The target is a bacterial protein containing a zinc ribbon domain of the kind found in the regulatory protein FmdB.

Its sequence is: MKFLYKFACFDCRVAFKRRATKESNTGSTWQADSEVVHNCPNCGRRMAFLGRNFRAPKQSDKNRWQSAMLLWEAGFRYCGSGYHEDPALPESKAEAIEFIKNNLSHTQRIASGSCWEKYI

The starting binder, a 73-residue minibinder, is: GPVTFESYEELFDYFDVDELIKQYADDPSEAVVEKIMNILESQLKEEGVTEITYKELKEYVKEAVEEYYKQLQ

Predicted starting complex, target first:
């Protein structure tokens, strides 16, 4: 099993596949945070841990990147096996704002300390 | 421990190079090659990989980028 996860720099709108655990044989697709800090190779800022299943939008697609950022801030991660019954995470800013309001109990909303209350 | 690769196909799968190409595909192909090379250099350095030459890697990246852009026509 691969132990690489997706980290994103929202400022640069780019994602990278990196390890998220200090030990090579550990990790879960349901992991909410990284044990390892990675900095963006473009700007040097700390990258956000998005999860194993994240598929980065095109760098030029600001709308999809804004959706990913809002979902990440709200505590969503791109995690799991894909066999849950909750709806797929949206791909536009407008859909993300509405989705967050209506999906606070979502299976993929697994991060603690999220700032989602700003969007209600 | 350091990661080793038996082929450039294995390296490309490990670092998800095809998805990196897609991320930058609105840019000119030459710019995409340069961006991917910068990213891969950073990733290889972080993983402690020392056996890959820059010139050889760049030729493989150029080929992959060119093939992707050919399919867009």
């Amino acid at each position: 099993m691969k132990f690489l996860y997706k980290f994103a720099c929202f400022d640069c709108r780019v994602a990278f596949k990196r390890r998220a655990t200090k030990e090579s044989n550990t990790g879960s697709t349901w992991q909410a945070d990284s044990e390892v800090v990675h900095n963006c190779p473009n700007c040097g800022r700390r990258m956000a841990f998005l999860g194993r299943n994240f598929r980065a939008p095109k760098q030029s697609d600001k709308n999809r990147w804004q959706s990913a950022m809002l979902l990440w801030e709200a505590g969503f991660r791109y995690c799991g096996s894909g066999y849950h019954e909750d709806p797929a995470l949206p791909e536009s800013k407008a859909e993300a704002i509405e989705f967050i309001k209506n999906n606070l109990s979502h299976t993929q909303r697994i991060a603690s300390g999220s700032c989602w209350e700003k969007y209600i | 421990g350091p990661v080793t690769f038996e082929s450039y196909e294995e390296l490309f799968d490990y670092f998800d190079v095809d998805e990196l190409i897609k991320q930058y595909a609105d840019d000119p192909s030459e710019a995409v090659v340069e961006k991917i090379m910068n990213i891969l250099e950073s990733q290889l350095k972080e993983e402690g990989v020392t056996e890959i030459t820059y010139k050889e890697l760049k030729e493989y990246v150029k080929e992959a980028v060119e093939e992707y852009y050919k399919q867009l026509q």

The site runs along the target's strand from R13 to R18, taking in K6 and loop residues such as P41 and A56 to S60. The model cannot place the starting binder on the target with confidence. All structures and outcomes here are computed predictions, plausible but untested by experiment. Each round makes one or two swaps in the parent sequence, meaning the best binder so far.

The first round swaps D to W at position 16, in a loop, and Q to M at position 43, in helix 3. Predicted affinity increases, and this becomes the parent sequence. The binder now has a defined pose, with W16 lying against target K6, A15, F16 and K17, and M43 against target F16 and R18. Two polar side chains have become larger or greasier ones, which plausibly suits the target's phenylalanine ring and the carbon stems of its basic residues. This round alone cannot divide the credit.

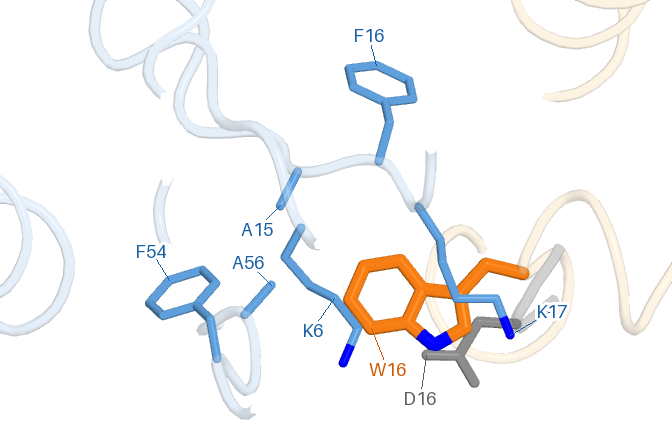
D to W at position 16, with the old side chain gray, the new one orange, and target residues including K6, F16 and K17 blue. Dashes in these pictures mark polar contacts in a single prediction; the text counts only contacts that most of the models share.

Next come W to I at position 16 and D to A at position 26, both in loops. The variant comes out far behind in the prediction, with no reliable pose. Isoleucine offers less surface than tryptophan, while alanine cannot make the salt bridge to target K58 or the side-chain hydrogen bonding that D26 can offer target S60. Either change could be responsible.

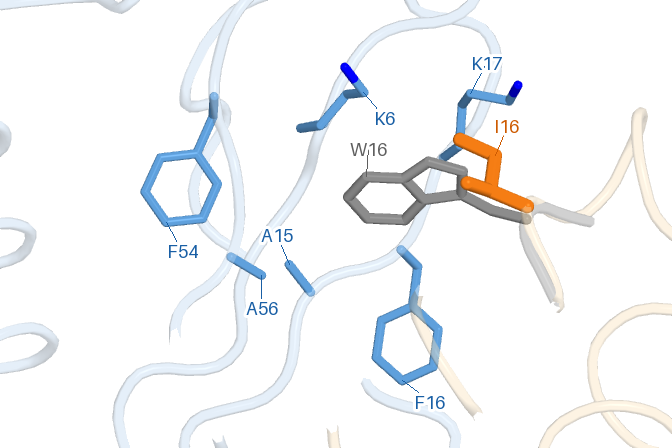
W to I at position 16, overlaid on the parent pose near target K6, F16 and K17.

Round three tries V to L at position 3 and P to S at position 28, also in loops. Predicted affinity is about unchanged, so the parent sequence stays. Binder V3 only grazes target K2, and L3, P28 and S28 have no lasting contacts. The pose does shift: binder Y14 and F15 reach target R18 and P41, while binder D13, L20 and Q23 lose contacts along the strand. These gains and losses may roughly cancel.

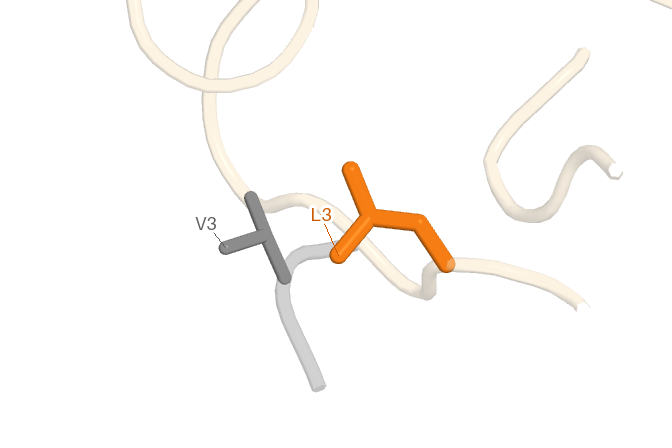
V to L at position 3, with the old binder overlaid on the new pose and no target residue close enough to draw.

Round four pairs E to W at position 19, in helix 2, with M to Y at position 43. The modelled interaction gets much weaker, and the binder's placement becomes uncertain. Binder E19 has no steady partner, whereas M43 nestles against target F16 and R18. A rigid tyrosine may fit poorly where flexible methionine sits, though the added tryptophan could also do harm.

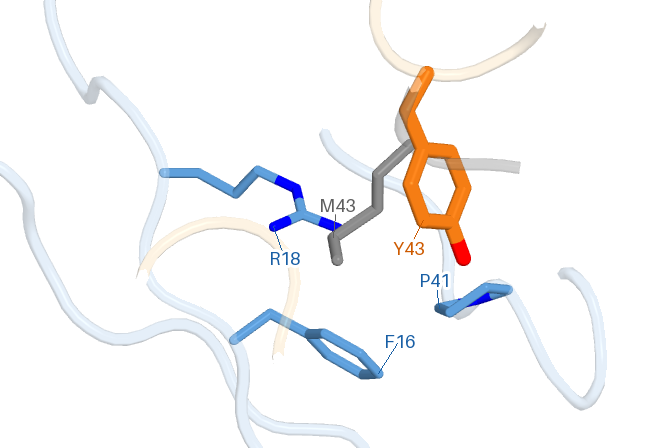
M to Y at position 43, beside target F16, R18 and P41.

A single swap follows, E to R at position 46 in helix 3. This binder is far less likely to bind, by the model, and has no settled pose. In the parent sequence, E46 forms a salt bridge with target R18 and a hydrogen bond with target H38. Reversing its charge probably turns attraction to that arginine into repulsion.

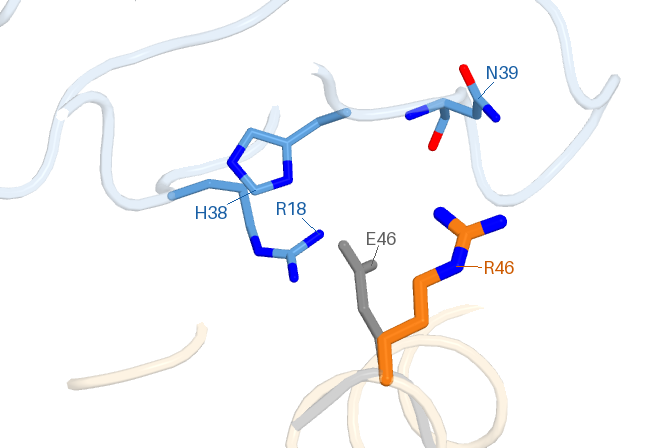
E to R at position 46, overlaid on the parent pose near target R18, H38 and N39.

Round six makes W to D at position 16 and M to L at position 43. Predicted affinity decreases, and the pose is no longer well defined. Aspartate removes the broad ring that lies along the target strand. Leucine remains hydrophobic, but its branched shape may meet target F16 and R18 less comfortably than methionine does. The two effects are not separated here.

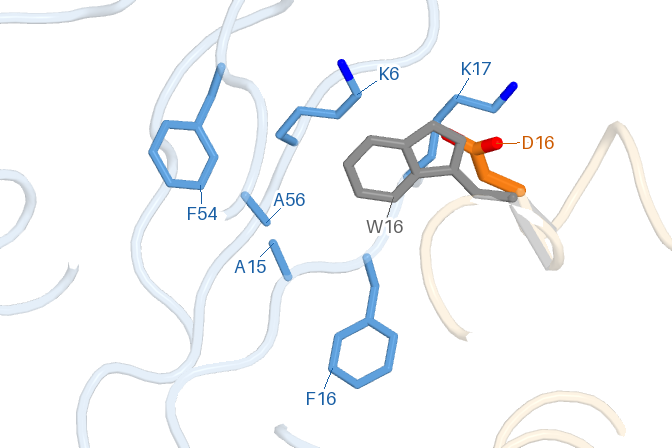
W to D at position 16, among target K6, A15, F16 and K17.

In round seven, the swaps are D to P at position 13, in helix 1, and Y to F at position 24, in helix 2. The result is predicted to bind much more weakly and lacks a dependable pose. Binder D13 has a backbone hydrogen bond with target K17, which proline could disturb by distorting the helix. Binder Y24 rests on target V14 and Q59 and hydrogen-bonds to target N42. Phenylalanine keeps the ring but drops the hydroxyl, so both swaps are suspects.

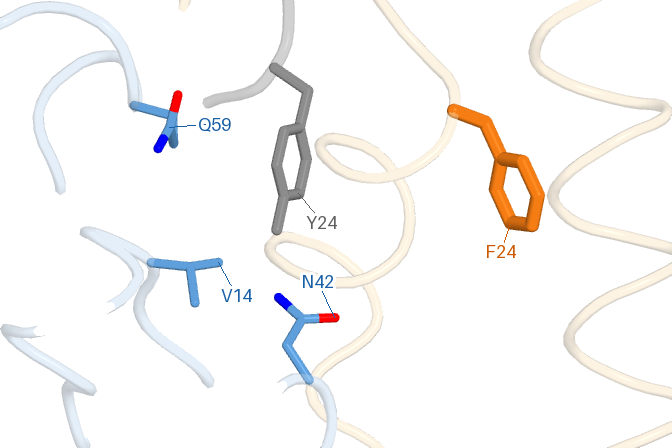
Y to F at position 24, overlaid on the parent pose near target V14, N42 and Q59.

Round eight combines Q to R at position 23, in helix 2, with E to I at position 46. Predicted affinity decreases sharply, leaving no clear docking position. Binder Q23 hydrogen-bonds to the backbone of target A15, touches target A56 and pairs backbone to backbone with target Q59. Arginine may be too long for that spot, and it brings positive charge to an already basic surface. Isoleucine, meanwhile, gives up the salt bridge to target R18.

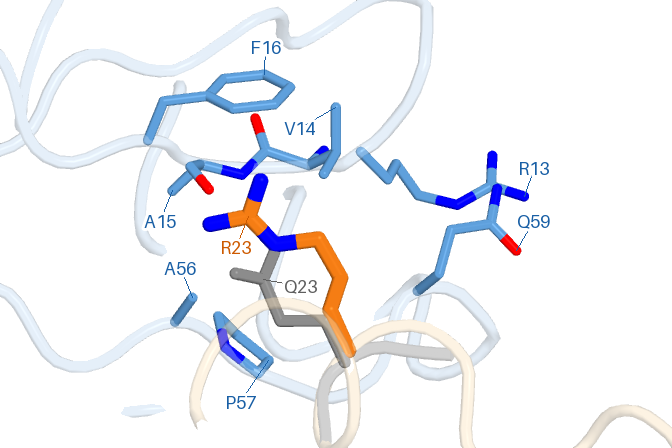
Q to R at position 23, overlaid on the parent pose near target A15, A56 and Q59.

The same positions change again, with Q to F at position 23 and E to Q at position 46. This pair falls far behind in the prediction, and the model cannot settle on a pose. Phenylalanine has no side-chain hydrogen bond to offer target A15. Glutamine keeps the shape of binder E46 but lacks the charge that attracts target R18. Losing either polar interaction might account for the drop.

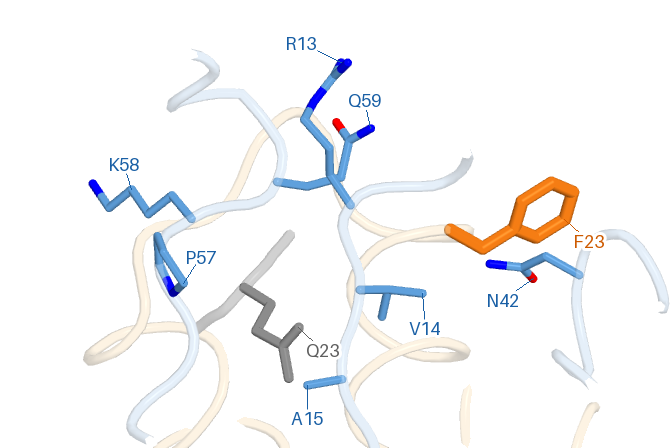
Q to F at position 23, overlaid on the parent pose near target V14, A15 and Q59.

Round ten brings K to Q at position 22, in helix 2, and E to F at position 46. The modelled interaction gets weaker, and the pose becomes doubtful. Binder K22 merely brushes target K58, so removing the acid that faces target R18 seems the likelier cause, although the swaps are not tested apart.

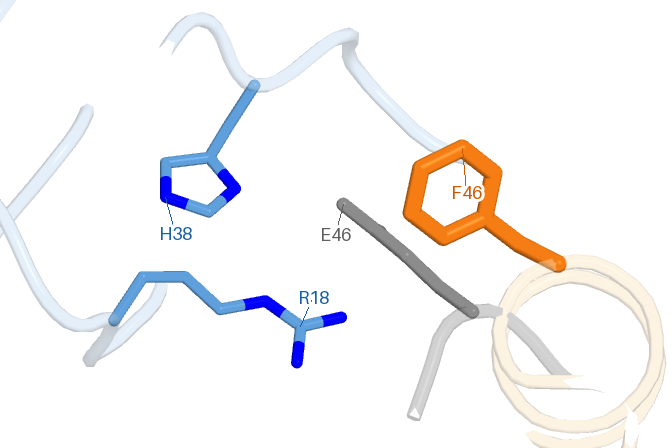
E to F at position 46, beside target R18 and H38.

Round eleven swaps W to D at position 16 and E to N at position 51, both in loops. The prediction comes out about level, and the parent sequence is retained. Binder D16 touches only target K17, and position 51 has no steady contact before or after. Tryptophan therefore appears dispensable here, despite its wider reach. That points toward position 43 as the larger influence in rounds one and six, provided N51 is not compensating.

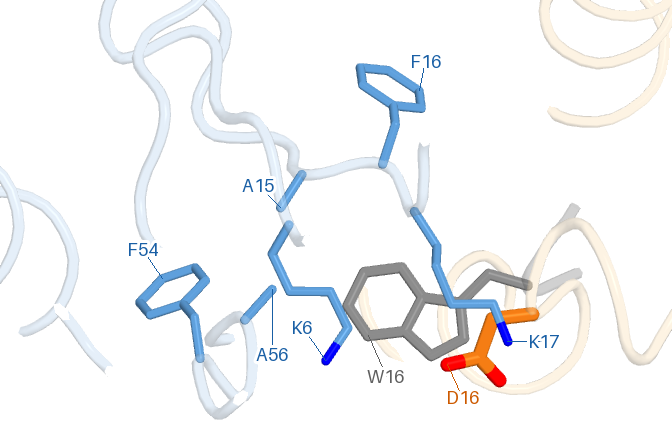
W to D at position 16, with target K17 and nearby K6, A15 and F16.

Next is L to F at position 20, in helix 2. The variant is about as likely to bind, by the model, and is not carried forward. Binder L20 leans on target F16, but the larger ring finds no steady partner. The pose shifts much as in round three: binder Y14 and F15 gain contacts with target R18 and P41, perhaps offsetting those that binder D13 and Q23 lose.

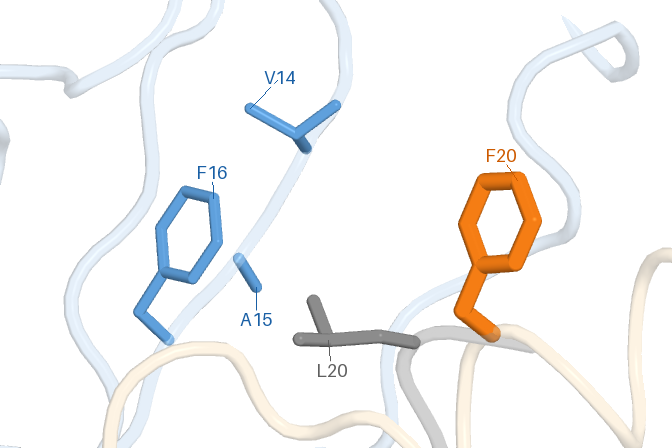
L to F at position 20, near target V14, A15 and F16.

Round thirteen makes T to V at position 4, in a loop, and S to V at position 42, in helix 3. Predicted affinity increases greatly, and both swaps enter the parent sequence. Position 4 has no steady target contact in either form. Position 42 touches target P41 in both, and valine is plausibly a better match for that nonpolar ring than serine. Binder W16 also gains a contact with target A56. These modest changes do not fully explain so large a gain, and neither valine can claim it alone.

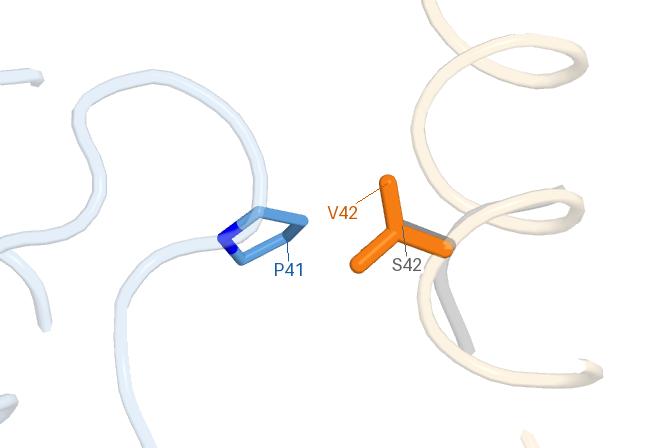
S to V at position 42, beside target P41.

Round fourteen swaps I to A at position 39, in helix 3. This binder is predicted to bind more tightly and becomes the parent sequence. Alanine still touches target F16 and P41, as isoleucine does. Elsewhere, binder K35 gains a hydrogen bond to target Q59, and binder E47 a salt bridge to target R19. Binder Y24 loses its bond to target N42, and D26 its packing against target S60. The smaller side chain may let helix 3 settle more favorably.

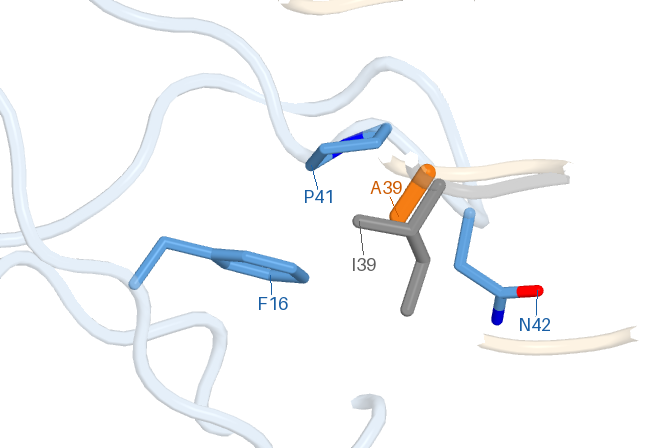
I to A at position 39, near target F16, P41 and N42.

Then comes W to K at position 16, on its own. The modelled interaction gets far weaker, with no trustworthy pose. Binder W16 lies against target K6 and K17 as well as A15, F16 and A56, so a lysine here would sit beside two others. Since aspartate is tolerated in round eleven, charge repulsion is a better explanation than lost bulk alone.

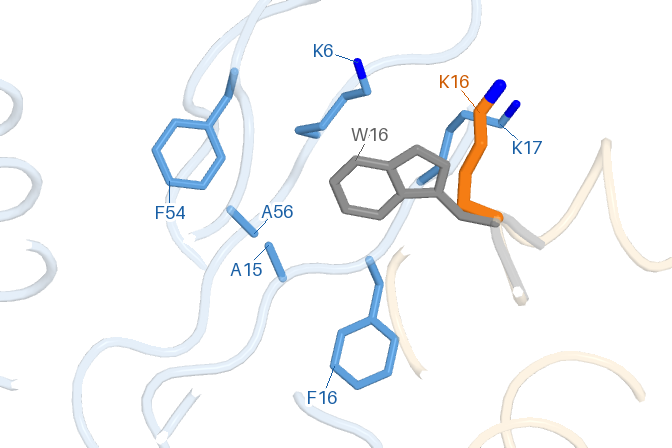
W to K at position 16, overlaid on the parent pose near target K6, F16 and K17.

Round sixteen tries W to S at position 16 with Q to D at position 23. The variant is much less likely to bind, by the model, which cannot place it reliably. Serine offers neither tryptophan's surface nor a negative charge for the target's lysines. Aspartate at position 23 is shorter than glutamine and cannot donate a side-chain hydrogen bond to the backbone of target A15. Both may contribute.

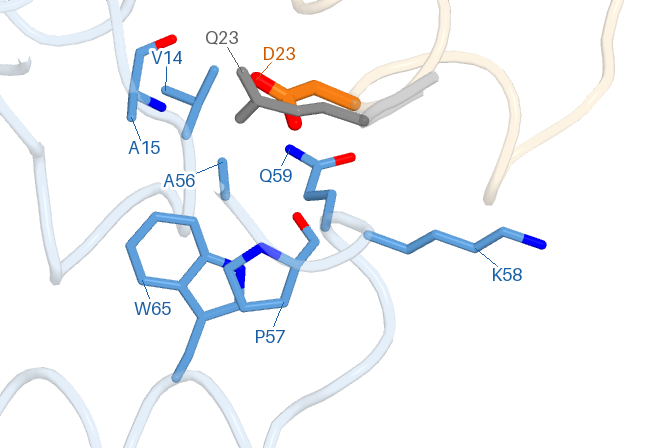
Q to D at position 23, overlaid on the parent pose near target A15, A56 and Q59.

Round seventeen introduces Y to D at position 24 and M to D at position 43. Predicted affinity decreases steeply, and the defined pose is lost. Binder Y24 covers target V14 and Q59, while M43 covers target F16, R18 and P41. Small charged groups are probably poor substitutes at these packing positions, even against a basic target.

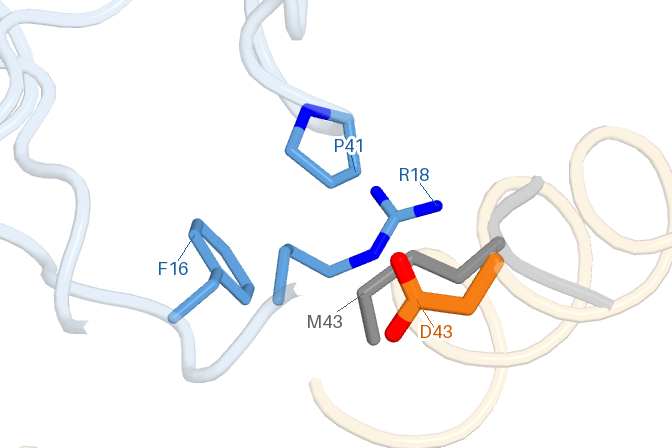
M to D at position 43, overlaid on the parent pose near target F16, R18 and P41.

The best design overall is the one from round fourteen, which comes out far ahead of the start in the prediction and has a confidently modelled interface. It carries T to V at position 4, D to W at position 16, I to A at position 39, S to V at position 42 and Q to M at position 43.

Its sequence is: GPVVFESYEELFDYFWVDELIKQYADDPSEAVVEKIMNALEVMLKEEGVTEITYKELKEYVKEAVEEYYKQLQ

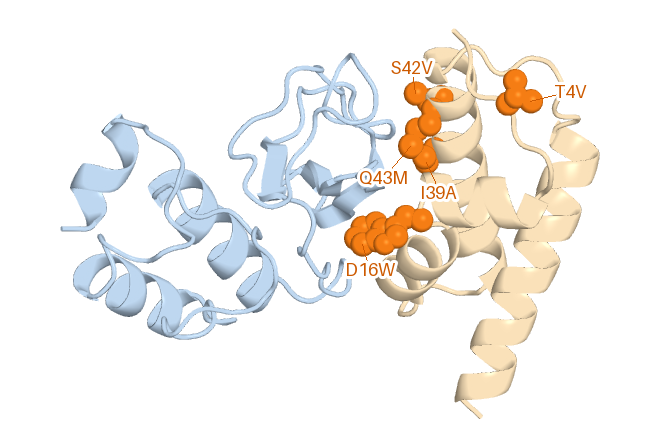
The whole final complex, with the target pale blue, the binder pale orange, and side chains that differ from the start as orange spheres.

The predictions favor a binder that covers target F16 and P41 with modestly sized nonpolar side chains: methionine at position 43, valine at 42, alanine at 39 and leucine at 20. Extra bulk is no sure benefit, since alanine beats isoleucine at 39 and phenylalanine adds nothing at 20. Along the target strand, binder W16 and Y24 supply aromatic packing, although aspartate can serve at 16 in at least one background.

Around that patch, the predictions favor well-placed polar groups. Binder Q23 hydrogen-bonds to the target backbone, and acids at binder positions 13, 26, 46 and 47 meet target K17, K58, R18 and R19. The clearest thing to avoid is positive charge at position 16 or 46, each tested alone. Paired swaps also argue, less directly, against replacing Q23, Y24 or M43, removing the charge at 26 or 46, or putting proline at 13.